# Design notebook: an antibody Fv against a Bacteroides DUF7336 domain

The target is a DUF7336 domain-containing protein from Bacteroides; the sequence used may be one domain of a longer protein. The binder is an antibody Fv, with one heavy and one light variable domain. All structures and binding outcomes here are computer predictions drawn from modelled interfaces, and nothing has been measured.

The site lies mostly on target strands, with Ile72 and Lys78 in loops. It mixes acidic residues (Glu23, Asp30, Glu32, Glu66), aromatic ones (Tyr19, Phe34, Tyr68), aliphatic ones (Val21, Leu37, Val70) and the basic Lys29. A binder can therefore meet both negative charge and greasy surface here.

Target sequence: MFGTNDYFHIMKKVYYALYHVYEDEQANKDEEKFIGLFSTARKARQVIEELRYLPGFNKFPKKNFELYHVEIDFSNWKEGFTTIYY

Starting Fv, heavy then light: VH: QVQLQESGPGLVKPSETLSVTCTVSGGSISDIQYYWGWIRQPPGKGLEWIGSIRYGRSAYYNPSLKSRVTISVDTSKNQFSLKLSSVTAADTAVYYCARERRVFTLSSGGLFRGYLDHWGQGTLVTVSS VL: DIQMTQSPSTLSASVGDSVTITCRASQSINNLLAWYQQKPGKAPKLLIYKVSTLESGVPSRFSGSGSGTEFTLTISSLQPDDFATYYCQQSSPYTLTFGQGTKLEIK

Residues are numbered sequentially along each chain, not by an antibody scheme. The starting design has no reliable modelled pose, so its contacts cannot be described. Each design below changes the working design, meaning the best one so far.

## Design 1: light K50S

The mutation K50S replaces a long, positively charged lysine in light CDR-L2 with a small, neutral serine. It is predicted to leave binding about unchanged, and the working design stays as it is. Neither version has a dependable pose, so there are no contacts from which to judge what Lys50 or Ser50 does, and the result stays unexplained.

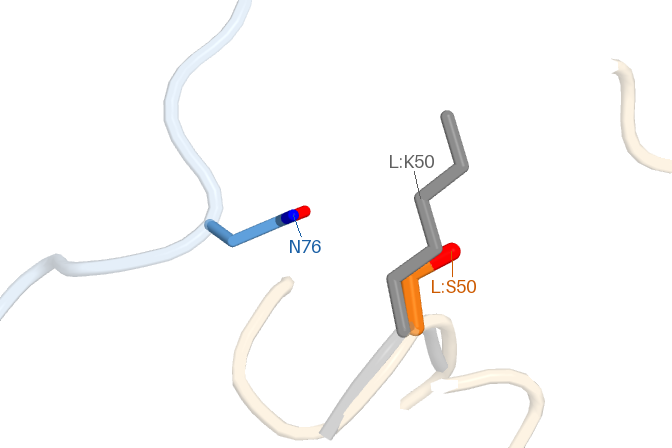
Light K50S, with the old binder laid onto the new pose and target Asn76 drawn; the old side chain is gray, the new one orange and the target blue. The close-ups each come from a single predicted structure, whose polar contacts are dashed; only those that persist from model to model count as bonds in the text.

## Design 2: heavy S58I

Here S58I puts a branched, greasy isoleucine in place of a small polar serine in heavy CDR-H2. The result is a better predicted binder, and it becomes the working design. Ser58 had no trustworthy pose to compare with. Ile58 now sits against target Glu23, Asn28 and Lys29. A likely reason is that the larger side chain covers more of the target surface, including the carbon chain of Lys29, than serine could.

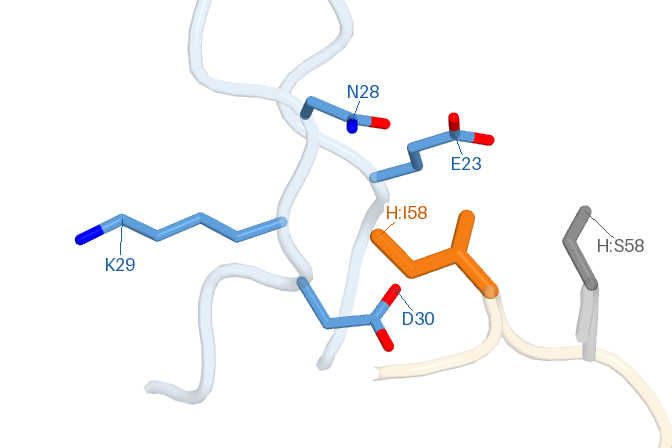
Heavy S58I, with target Glu23, Asn28, Lys29 and Asp30 drawn.

## Design 3: heavy Y60F

Y60F, also in CDR-H2, removes a single hydroxyl group and keeps the aromatic ring. This mutation is predicted to weaken binding, so Tyr60 stays. In the working design Tyr60 lies against target Lys29, and its side chain hydrogen-bonds to both the backbone and the side chain of target Asp30. The phenylalanine version has no reliable pose. Still, phenylalanine cannot make those hydrogen bonds, which probably accounts for the loss.

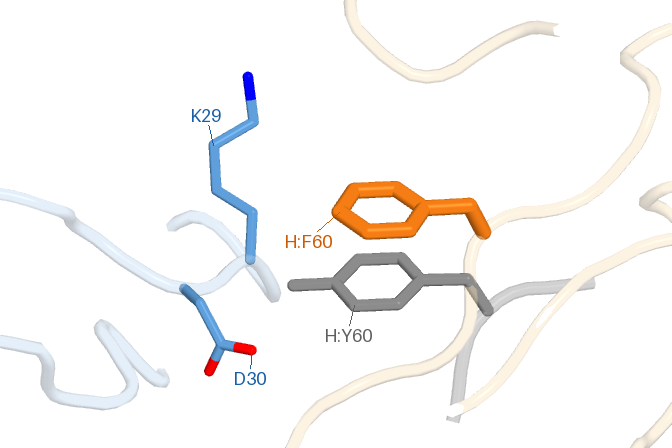
Heavy Y60F, with target Lys29 and Asp30 drawn.

## Design 4: heavy R57M

R57M swaps a positively charged arginine in CDR-H2 for methionine, which is flexible and uncharged. A large predicted loss follows, and the mutation is dropped. Arg57 forms a salt bridge with target Glu66 and also rests against target Val21 and Asp30. Met57 has no dependable pose, but it carries no charge to pair with Glu66. Losing that pairing in an acidic part of the site is the likely cause.

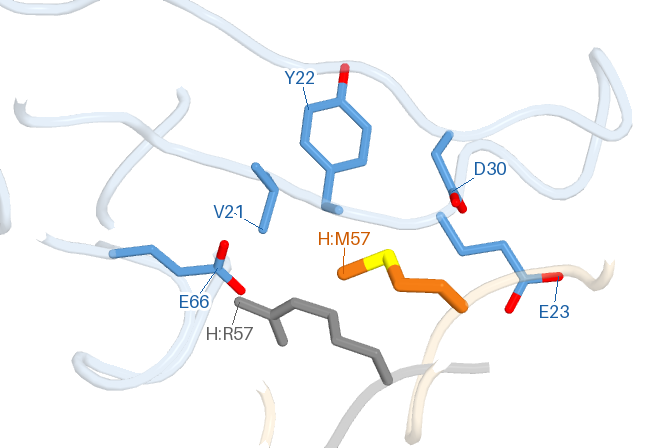
Heavy R57M, with target Val21, Tyr22, Glu23, Asp30 and Glu66 drawn.

## Design 5: heavy L111R/light S52G

Two mutations come together: L111R places a charged arginine in heavy CDR-H3, and S52G strips the side chain from a serine in light CDR-L2. The pair is a poorer predicted binder, and neither change is kept. Leu111 nestles against target Tyr19 and Tyr68, whereas light Ser52 only grazes target Lys78. With no reliable pose for the double mutant, the shares cannot be separated. Replacing a greasy side chain between two tyrosines with a charged one may be the more costly change, but that is an inference.

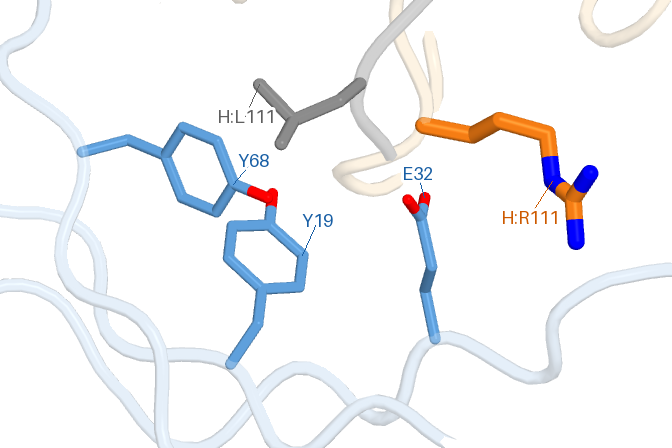
Heavy L111R, laid onto the earlier design's pose, with target Tyr19, Glu32 and Tyr68 drawn.

## Design 6: heavy I32T/heavy S107R

I32T trims a greasy CDR-H1 residue to a smaller, more polar one, while S107R adds a long positive side chain in CDR-H3. Together they are predicted to weaken binding, and the working design is unchanged. Ile32 packs against target Glu66; Ser107 has no lasting contact with the target. The new version lacks a trustworthy pose. Threonine offers less greasy surface than isoleucine, which may contribute, but the effect of Arg107 cannot be ruled out.

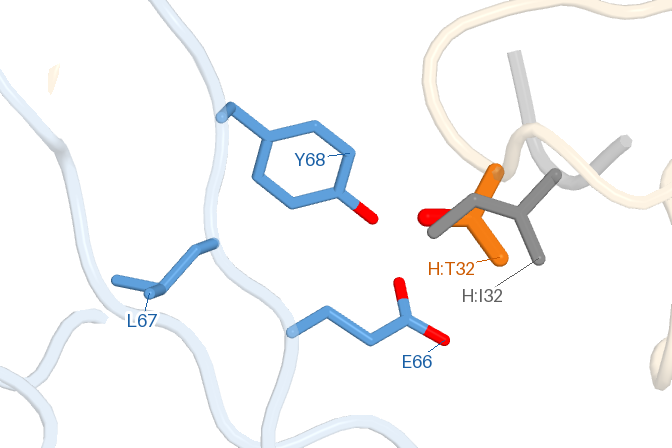
Heavy I32T, with target Glu66, Leu67 and Tyr68 drawn.

## Design 7: heavy G109L/heavy G110R

Two neighbouring glycines in CDR-H3 gain side chains, leucine at 109 and arginine at 110. This brings a predicted gain, and the double mutant becomes the working design. The backbone of residue 109 hydrogen-bonds to target Tyr19 both before and after, and Leu109 adds packing against target Phe34. Residue 110 touches Tyr19 only lightly in either form. Elsewhere, heavy Phe104 now meets target Leu37 and heavy Leu106 meets target Ile72, while light Lys50 lets go of target Phe74. The new greasy contact with Phe34 is a plausible source of the gain, though neither mutation is tested alone.

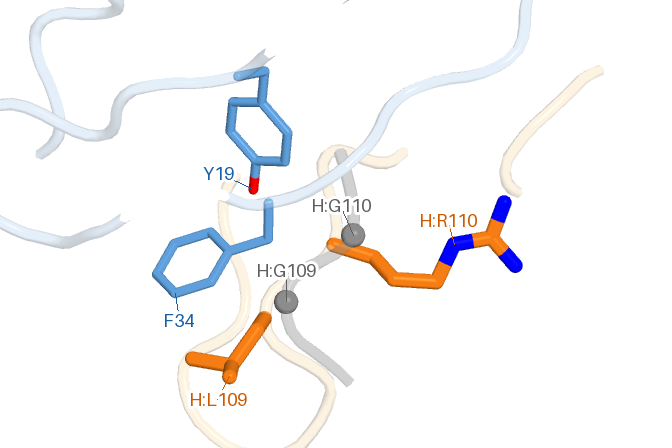
Heavy G109L and G110R, with target Tyr19 and Phe34 drawn.

## Design 8: heavy E100V/light E55Q

Both mutations remove a negative charge: E100V in heavy CDR-H3 and E55Q in light CDR-L2. The pair is a far poorer predicted binder, and both glutamates stay. Neither glutamate holds any lasting contact with the target, and the double mutant has no reliable pose. The contacts therefore do not explain the size of this loss, nor which mutation causes it.

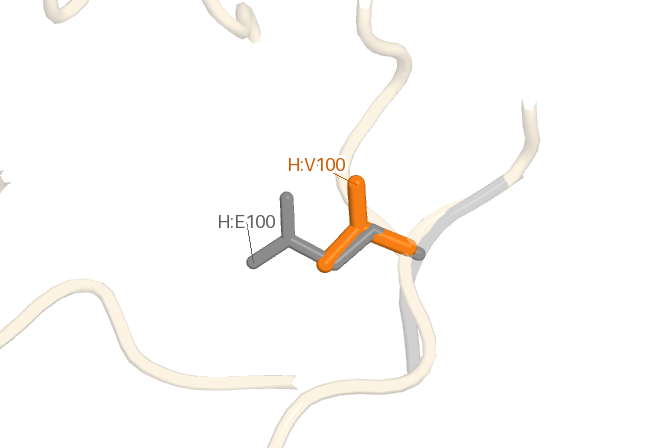
Heavy E100V, laid onto the earlier design's pose, with no target residue close enough to be drawn.

## Design 9: heavy R102I/light S92T

R102I exchanges a charged arginine in CDR-H3 for a greasy isoleucine, and S92T adds a methyl group in light CDR-L3. Binding is predicted to weaken, so neither is carried forward. Arg102 makes a salt bridge with target Glu32; Ile102 gives that up for a faint touch on target Tyr68. Light residue 92 makes no lasting contact in either form. Heavy Leu106 also loses its contact with target Ile72. The missing salt bridge is a reasonable suspect, with S92T still unseparated.

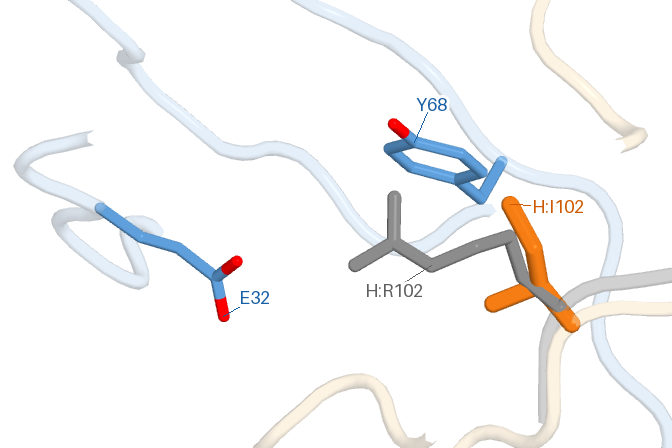
Heavy R102I, with target Glu32 and Tyr68 drawn.

## Design 10: heavy R102I/light T53N

R102I returns, this time with T53N, a change between two polar residues in light CDR-L2. This combination is also a poorer predicted binder and is set aside. The salt bridge to target Glu32 goes again, although Ile102 now packs properly against target Tyr68. Light Thr53 skims target Lys12, while Asn53 skims Phe74 and Lys78. Light Lys50 gains contact with Phe74, but heavy Tyr60 loses its hydrogen bond to the backbone of Asp30, and light Tyr94 loses its packing on Lys29. Those losses, together with the salt bridge, probably outweigh the new contacts.

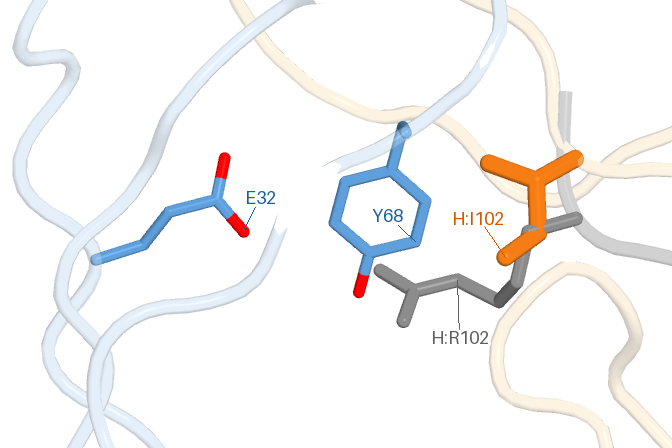
Heavy R102I, with target Glu32 and Tyr68 drawn.

## Design 11: heavy Y35D/heavy R102I

R102I appears once more, now beside Y35D, which turns a bulky aromatic residue of CDR-H1 into a small, negatively charged one. The pair is predicted to strengthen binding and becomes the working design. Residue 35 has no steady contact with the target before or after. Ile102 again forfeits the salt bridge to Glu32 and only brushes Tyr68, and heavy Arg54 loses its salt bridge with Glu66. In return, the backbone of Ile58 hydrogen-bonds to Asp30 and Leu111 packs against Glu32. These mixed changes do not clearly explain the gain. R102I accompanied poorer predictions with two other partners, so its effect seems to depend on what surrounds it.

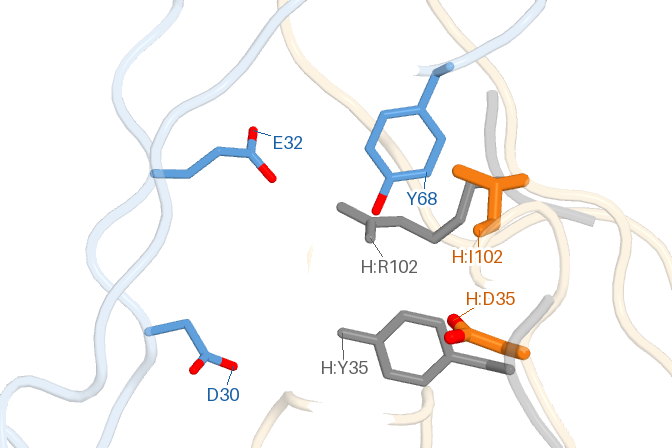
Heavy R102I and Y35D, with target Asp30, Glu32 and Tyr68 drawn.

## Design 12: heavy G56R

G56R gives a bare glycine in CDR-H2 a long, positively charged side chain. The predicted binding is about the same, and Gly56 is retained. Glycine has no lasting contact here. Arg56 reaches target Lys63, packing against it and hydrogen-bonding to its backbone, but it also brings two positive charges close together. That repulsion may cancel what the new contacts offer.

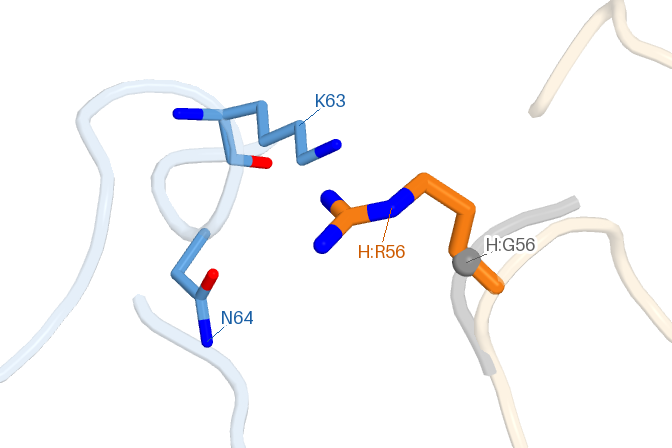
Heavy G56R, with target Lys63 and Asn64 drawn.

## Design 13: light Y94K

Y94K replaces an aromatic tyrosine in light CDR-L3 with a positively charged lysine. It is a poorer predicted binder, and Tyr94 remains. Both side chains only skim target Lys29, but heavy Tyr60 loses its side-chain hydrogen bond to Asp30. Placing one lysine near another is probably unfavorable.

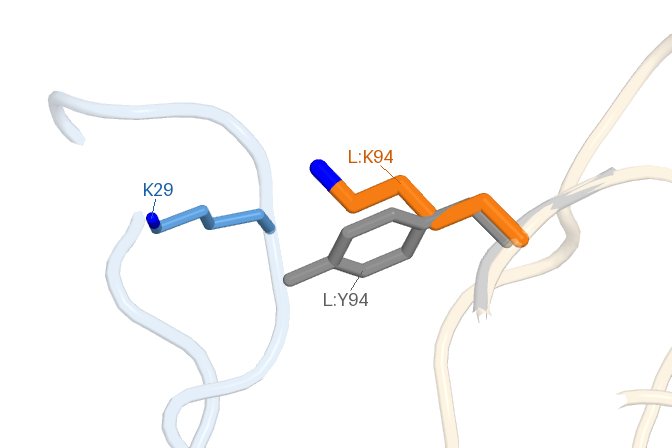
Light Y94K, with target Lys29 drawn.

## Design 14: heavy R101T

R101T shortens a charged arginine in CDR-H3 to a small, neutral threonine. A predicted gain results, and this becomes the working design. Neither Arg101 nor Thr101 makes a lasting contact with the target, so the interface does not show why.

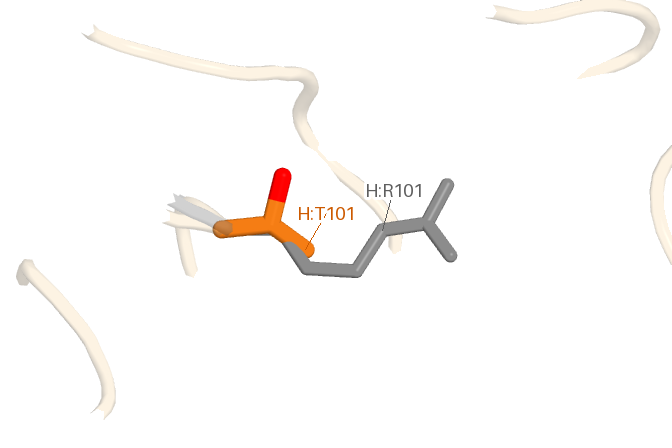
Heavy R101T, with no target residue close enough to be drawn.

## Design 15: heavy Y60L/heavy L109S

Y60L puts a greasy, non-aromatic leucine in CDR-H2, and L109S shrinks the CDR-H3 leucine to a polar serine. Together they are predicted to weaken binding, and the working design stands. Tyr60 gives up its packing on Lys29 and both hydrogen bonds to Asp30, and Leu60 finds no steady contact instead. Ser109 keeps the backbone hydrogen bond to Tyr19 and still packs on Phe34, while Ile58 gains packing on Asp30. The loss of the tyrosine's contacts is the likelier cause, in keeping with the earlier Y60F result, though the pair is not separated.

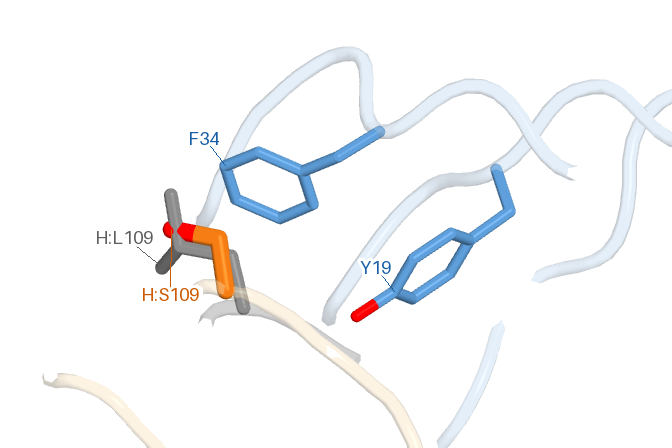
Heavy L109S, with target Tyr19 and Phe34 drawn.

## The final design

The best design is the one reached with R101T. Relative to the start it carries heavy Y35D, S58I, R101T, R102I, G109L and G110R, with the light chain unchanged. It is a far better predicted binder than the starting Fv, and its modelled interface is confident.

Final Fv, heavy then light: VH: QVQLQESGPGLVKPSETLSVTCTVSGGSISDIQYDWGWIRQPPGKGLEWIGSIRYGRIAYYNPSLKSRVTISVDTSKNQFSLKLSSVTAADTAVYYCARETIVFTLSSLRLFRGYLDHWGQGTLVTVSS VL: DIQMTQSPSTLSASVGDSVTITCRASQSINNLLAWYQQKPGKAPKLLIYKVSTLESGVPSRFSGSGSGTEFTLTISSLQPDDFATYYCQQSSPYTLTFGQGTKLEIK

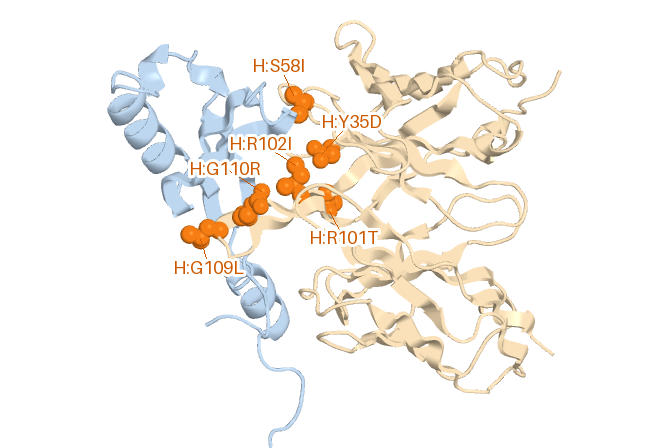
The whole modelled complex, with the target pale blue, the binder pale orange and the side chains that differ from the start shown as orange spheres.

## What this target wants from a binder

The predictions favor a heavy-chain interface that matches charge to the acidic residues and greasy surface to the rest. In CDR-H2, position 57 wants arginine, which in the final model forms salt bridges with target Glu32 and Glu66; uncharged methionine is strongly disfavored. Position 60 wants tyrosine, for both its ring and its hydroxyl, since phenylalanine alone and leucine in a pair both fare worse. Position 58 favors isoleucine over serine.

In CDR-H3, Leu111 lies against Tyr19, Glu32 and Tyr68, and arginine there looks unwise, though it was tried only in a pair. Leu109 beside Phe34 is favored with similar doubt. Phe104, packed among Ala17, Tyr19, Phe34, Leu37 and Val70, and Leu106 on Ile72 suggest that greasy residues suit this region, but neither was varied. In CDR-H1, Ile32 packs on Glu66 and Tyr68, and Gln33 hydrogen-bonds to the backbone of Leu67 and His69; only Ile32 was tested, and only in a pair.

Near Lys29 and Lys63, added positive charge brings no predicted benefit, and light Tyr94 is preferred to lysine. Position 102 depends on its surroundings: isoleucine helps only alongside Y35D. Finally, residues without target contacts can still matter, as R101T and the E100V/E55Q pair show, so a missing contact is no assurance that a position is free to change.